# A minibinder against a probable nicotinate-nucleotide adenylyltransferase

The target was a probable nicotinate-nucleotide adenylyltransferase from Flavobacteriales.

Target sequence: MKNIGLFFGTFDPIHIGHEKIAKYFLEKYFDQVWFVITPLNPDKVNENLTDQNIRLEMTKKYCTIHKNFEVCDIEYKLPKPNYTADTLVELKKNYPDSNFSIIMGEDNLVGLENWKNYKKILEEKLYVYPRNTEKSANSTLKSHQAVIFSNAPLMEVSSSKIRNIIRKNKKYSHLIPDEIYKFISDSNLYN

Starting binder: MKVEYFGERNMIVAEFTDKDGNEKWAMLYLSDDPDEDVIEAENEEDRKMGVKLFKEYFEKLKQ

Computed backbone of the complex, before any changes:
Amino acid sequence: MKNIGLFFGTFDPIHIGHEKIAKYFLEKYFDQVWFVITPLNPDKVNENLTDQNIRLEMTKKYCTIHKNFEVCDIEYKLPKPNYTADTLVELKKNYPDSNFSIIMGEDNLVGLENWKNYKKILEEKLYVYPRNTEKSANSTLKSHQAVIFSNAPLMEVSSSKIRNIIRKNKKYSHLIPDEIYKFISDSNLYN
Amino acid sequence: MKVEYFGERNMIVAEFTDKDGNEKWAMLYLSDDPDEDVIEAENEEDRKMGVKLFKEYFEKLKQ
């Protein structure tokens, strides 16, 4: 039985915060970490989100050179809206010999009771990494047996801030993995 | 018509019926920076309906 940690996001782009979290959980808990890409097709009026196929390609290039990281595009094949509970059902059907757990930020745990079919999600283990948020983490689910708090590094970087740094022509190579820096530079992404 | 918040994507989902009776949807994905909120819909008509419903949703929350 292979233990897989699911790390959901838009990854626009993957940054050093994502990498540190994924490497921590891979080392401590999982045989693999899967980067589950959220497929979003915003209209042309809002250009703040990179095309879902470009985000998938970029994330694939990252995962290709990192052992036991995989990109997962399962949500691209599911009807909208994408609900995490539905994704878990589909993953279990497609990979019956794997055990799936969710890697989530502390801010996501606070809102977990507002997730579609969240009790179904609590049948899996939820591995929580700290976030620097202004709201106090106040969830009755903190003591739930499925919830596992971790000593993962604090994620202090955000993709939206990185995109803004790039638009302003400021240095950003220290905020992202080298292969992602090359992808962004070669494709002139975010400019 | 139904407008509901779901936490896993920090999203608000609007479900409605178009003029032909078809069931339609729109999603608003909330960001830390409101200027980076994203609206997803199948077409422009559905997006405009979604915007209207999201505004009504937020106005109700202020009461």

All structures were computed, so every binding effect is a prediction rather than a measurement.

## The loop between the first two strands

For this binder, R9M was predicted to help binding greatly. The arginine had formed a salt bridge with target E75 and a hydrogen bond with T84. Methionine instead lay against target F8, N108 and W115, suggesting that a flexible nonpolar chain suited this partly aromatic site. Nearby contacts shifted, with binder E8 now bonding to target T84. This variant became the baseline, the best design so far and the parent of subsequent variants.

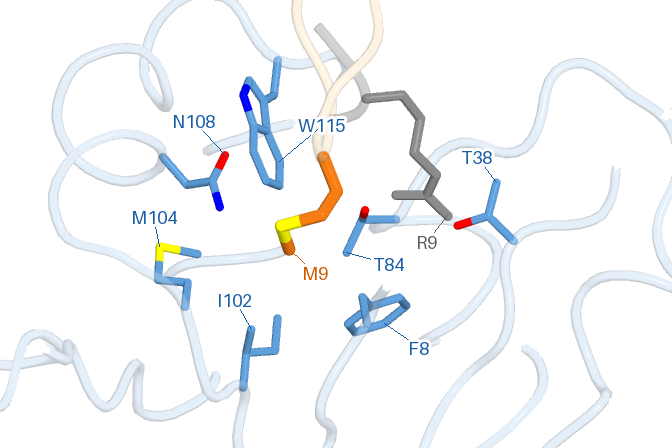
R9M, with the old side chain gray, the new one orange and target residues, including F8, N108 and W115, blue. Throughout, dashed lines are the polar contacts of just the one model drawn; the text counts only contacts that most of the models share.

## The sheet and its adjoining loops

The binder bearing E15Q+S31A+D33S+E40L fell far below the baseline in predicted binding and could not be placed reliably. Binder E15 and E40 had formed salt bridges with target K116 and K80, whereas the other two positions made only glancing contact. Losing those charge pairs was a plausible cause, though neither was tested alone.

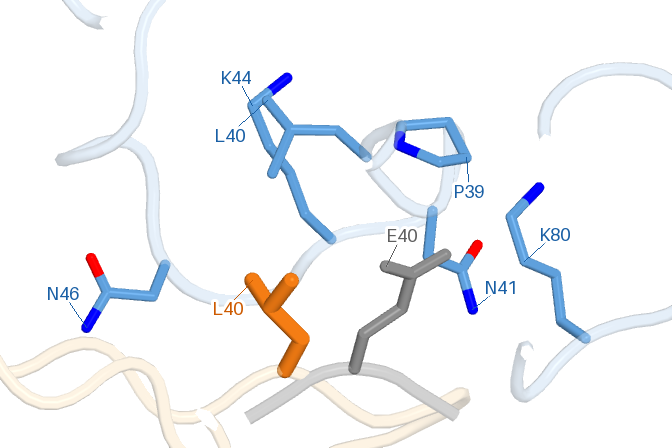
E40L beside target L40, N41 and K80.

E8D+W25L+S31D+E44Q gave a binder expected to be much looser, with no dependable binding geometry. Aspartate may have been too short to keep binder E8's hydrogen bonds to target T84, and leucine offered less surface than the tryptophan that had covered target K80 and P81.

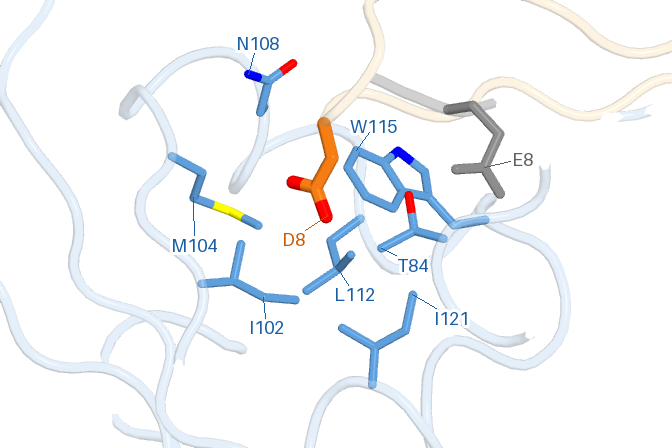
E8D overlaid on the earlier pose, near target T84 and W115.

E15D+D35R+V38I+E40D counted as a heavy loss for predicted binding, and its placement was uncertain. Both glutamate mutations kept their charge but shortened the reach toward target K116 and K80. Length may therefore have mattered, although the charge reversal at binder D35, whose backbone had bonded to target N48, could also have contributed.

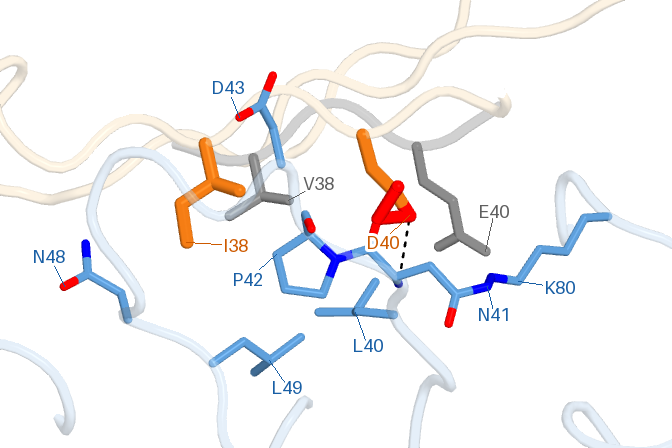
E40D and V38I near target L40, N48 and K80.

N43E was predicted to hinder binding severely, and no convincing complex emerged. The original loop asparagine had only grazed target K44, so the contacts did not explain the result.

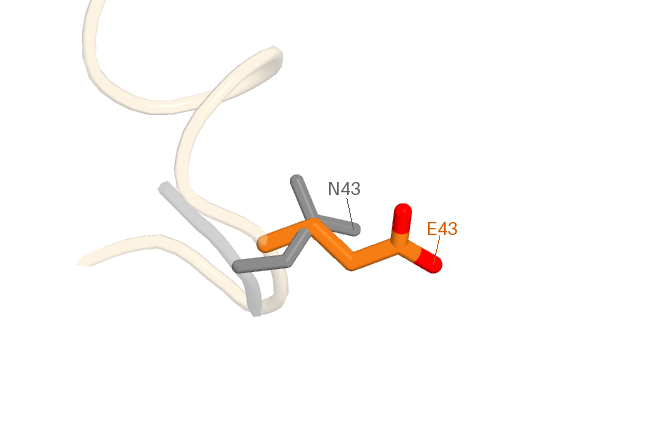
N43E overlaid on the earlier pose, with no target residue close enough to draw.

The binder carrying E36L greatly underperformed the baseline in the predictions and had no reliable pose. The glutamate had rested against target N48 and formed salt bridges with R163 and R167. Leucine could not pair with either arginine, which suggested that this patch needed an acidic partner.

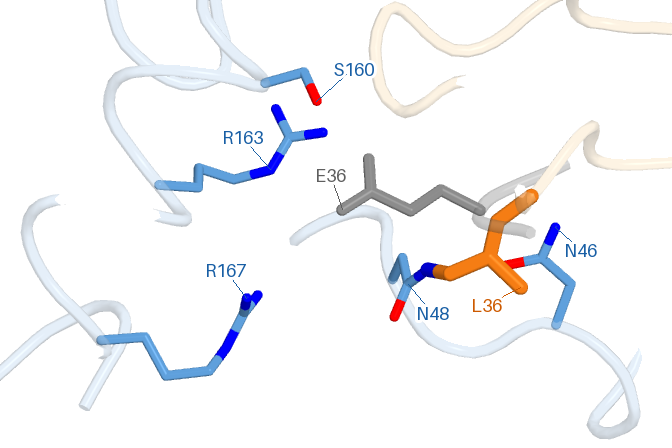
E36L beside target N48, R163 and R167.

## The first strand and the face of the sheet

G7L+V13I+M27R+D32E produced a binder predicted to be tighter than the baseline. Leucine kept glycine's backbone hydrogen bond with target N114 and added packing against G111 and N114. Arginine exchanged methionine's contacts with target K80 and P81 for packing on L40 and hydrogen bonds to N82 and the P39 backbone, despite the nearby positive charge of K80.

Binder I13 stayed against target P81 and Y83, while binder E32 kept a hydrogen bond to target S158 and added packing there. Binder M9 also gained contact with target M104. The extra packing and bonding probably helped, but no single mutation could be credited. All four entered the baseline.

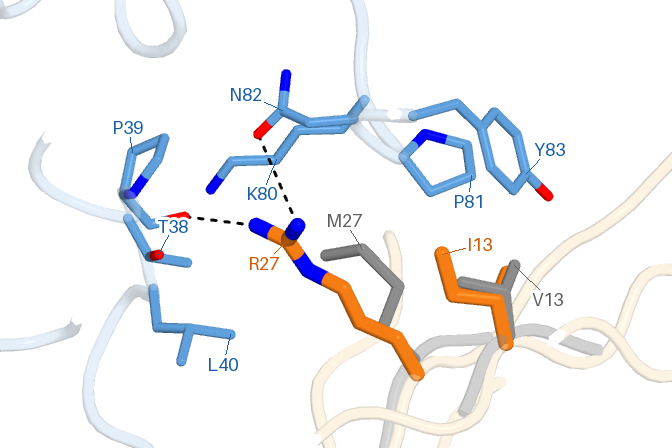
M27R and V13I among target P39, L40, P81, N82 and Y83.

F6Y+L7N+I13M+I39R amounted to a large setback for modelled binding, without a trustworthy pose. Asparagine put a polar group where leucine had met target G111 and N114. The mutations at binder F6 and I13 also altered two partners of target Y83, so the cause remained unresolved.

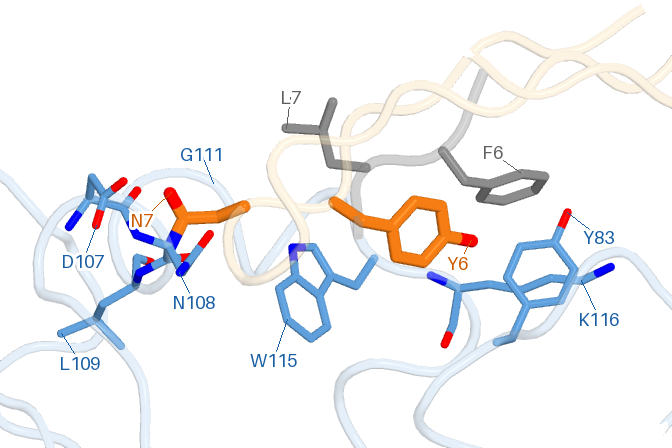
L7N and F6Y overlaid on the earlier pose, near target Y83, G111 and K116.

## The loops and the periphery

For this binder, S31A was predicted to be neutral. Serine had only brushed target S160 and R163, and alanine made no lasting contact, so the hydroxyl appeared dispensable. The baseline kept serine.

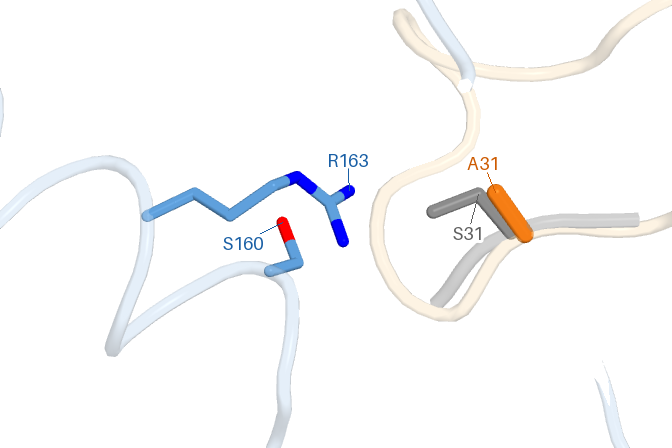
S31A near target S160 and R163.

The binder bearing M9P+N10D+P34G+L53I underperformed the baseline in computed binding. Proline still touched target F8 and W115 but lacked methionine's contacts with M104 and N108, suggesting that it filled the site less well. The other mutated positions had little or no target contact. Elsewhere, binder R27 gained contacts with target K80 and P81, while binder E8 lost its packing on target W115 and binder E36 its bond to target S160.

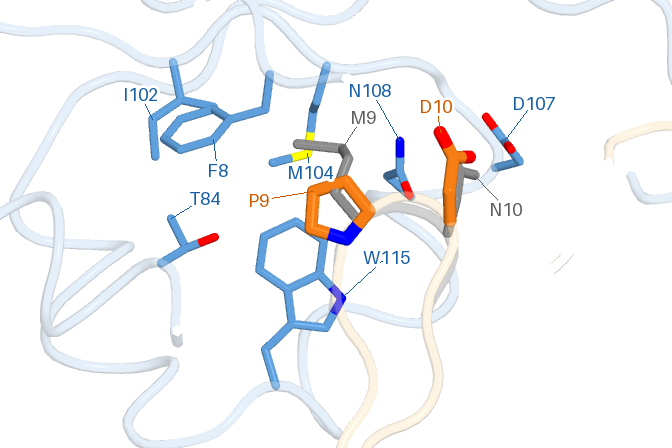
M9P and N10D near target F8, M104, N108 and W115.

K19E left predicted binding on par with the baseline and was not retained. Neither side chain engaged the target steadily, which probably explained why the charge reversal was tolerated.

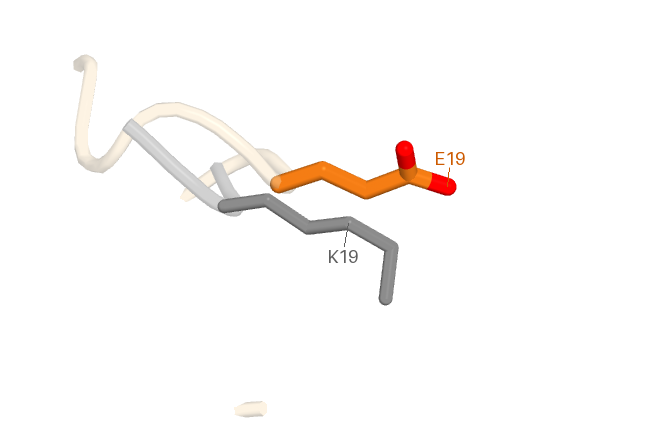
K19E, with no target residue near enough to show.

## Across the four strands

E8V+N10R+M11S+R27V was a major loss for predicted binding. Binder V8 still met target Y83 but lost the hydrogen bonds to T84 and the packing on W115. Binder V27 gave up the bonds to target P39 and N82, and binder S11 lost contact with target T38. The new arginine also approached target R131, a like charge. Lost bonds and repulsion may have acted together.

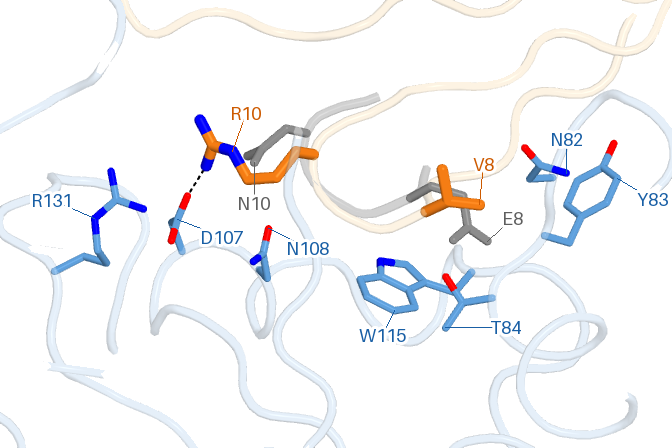
E8V and N10R near target Y83, T84 and R131.

Y5T+F6Y+L7D+E40R was predicted to hinder binding strongly, and its pose was unresolved. Arginine replaced the acidic partner of target K80 with a positive charge, while aspartate replaced the leucine that had packed on target G111. Either could have contributed.

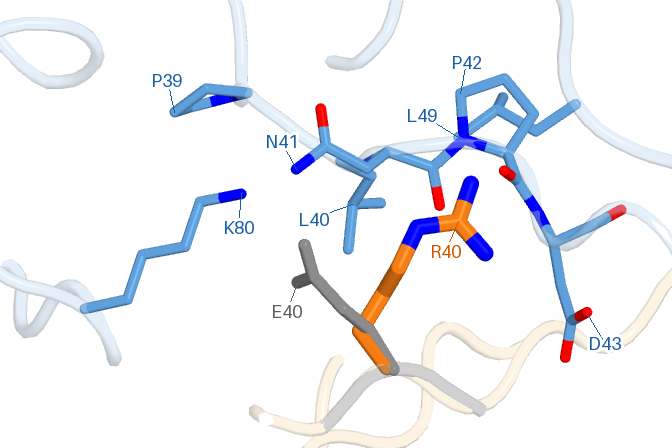
E40R overlaid on the earlier pose, near target L40, N41 and K80.

The binder with I39V performed like the baseline in the predictions. Neither residue made steady target contact, and the accompanying loss of packing between binder R27 and target L40 carried no evident cost. Isoleucine stayed.

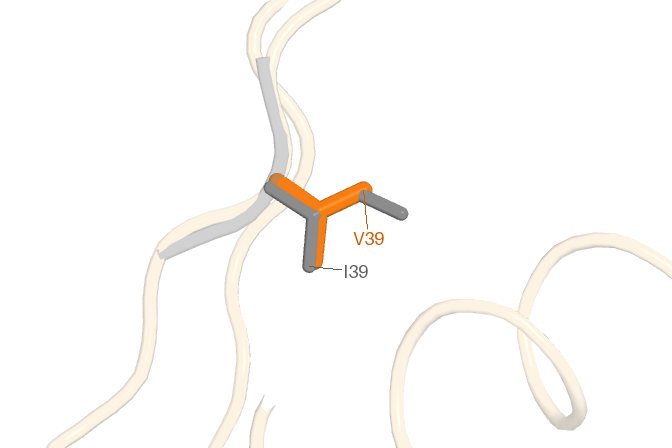
I39V, with no target residue within drawing range.

L7Y+E15W+W25L+D33Q yielded a binder expected to be far looser, with no credible placement. Tryptophan removed the carboxylate that had bonded to target Y83 and K116, leucine shrank the side chain covering target K80 and P81, and tyrosine may have crowded the first strand. These effects could not be separated.

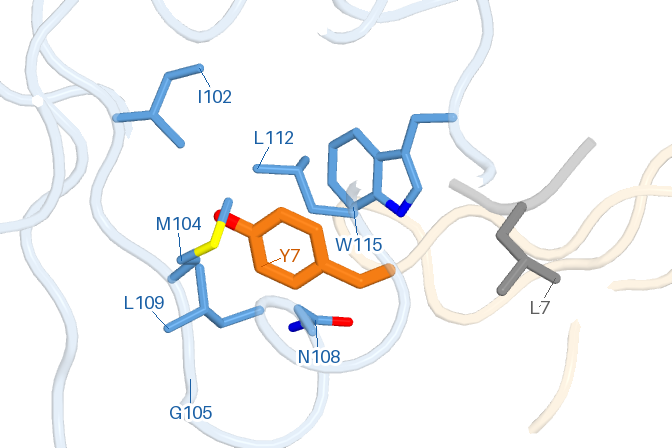
L7Y overlaid on the earlier pose, near target M104, N108 and W115.

L7S+E8Y+W25N+E36T counted as a steep loss in modelled binding, and the binder adopted a different pose. Serine lay by target T38, P39, N41 and N82 instead of G111 and N114, and tyrosine met target F8, G9, T38 and N108 instead of T84. Binder positions 25 and 36 disengaged, forfeiting the packing on target P81 and the salt bridges to R163 and R167. The new contacts apparently did not compensate.

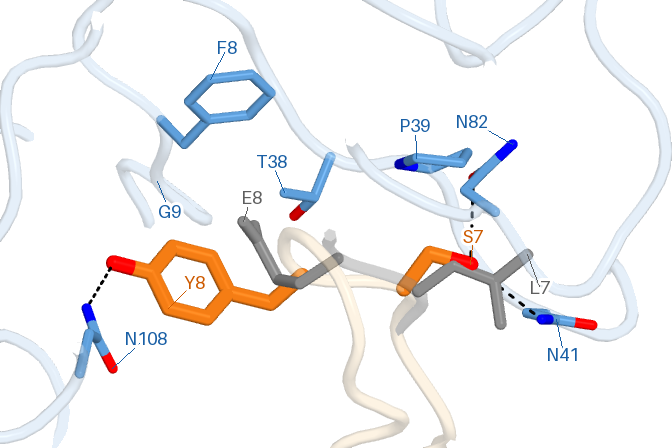
L7S and E8Y near target F8, T38, P39 and N82, with the old binder overlaid on the new pose.

For this binder, Y5W+L7P+M9I+R27P was predicted to hinder binding greatly, leaving no reliable complex. Proline lacks a backbone amide hydrogen and may have distorted the strands that had bonded to target N114, P39 and N82. Whether isoleucine could replace methionine against target F8 and W115 remained unknown.

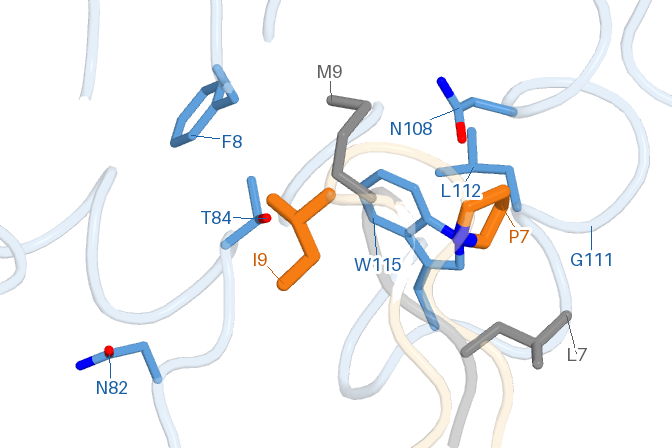
M9I and L7P overlaid on the earlier pose, near target F8, G111 and W115.

## The whole interface

The best design was R9M+G7L+V13I+M27R+D32E, which had a confidently modelled interface and was predicted to bind far better than the starting binder.

Final binder: MKVEYFLEMNMIIAEFTDKDGNEKWARLYLSEDPDEDVIEAENEEDRKMGVKLFKEYFEKLKQ

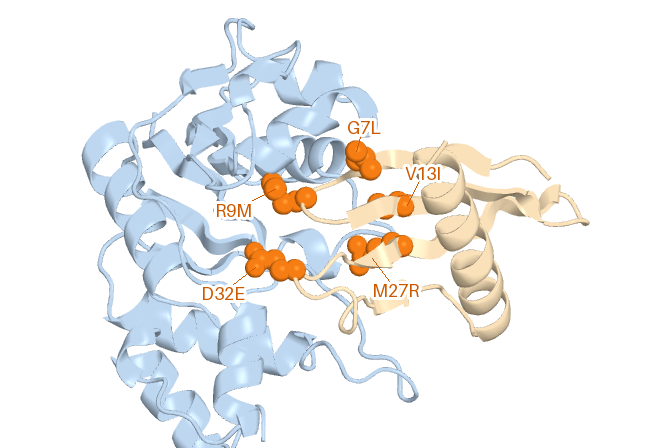
The final complex, with the target pale blue, the binder pale orange and side chains that differ from the start as orange spheres.

The predictions most directly favored methionine at binder position 9, against target F8, M104, N108 and W115, and glutamate at binder position 36, facing target R163 and R167. They also favored asparagine over glutamate at binder position 43, for unclear reasons.

Combined mutations gave less specific support to leucine at binder position 7, a hydrogen-bonding arginine at 27, and nonpolar or aromatic side chains at 6, 13 and 25 around target P81 and Y83. They likewise favored glutamates at binder positions 8, 15 and 40, reaching target T84, K116 and K80 respectively. Binder positions 19, 31 and 39 tolerated the single mutations tried. The predictions argued against shortening, neutralizing or reversing those interface glutamates, and against proline in the contacting strands or at binder position 9.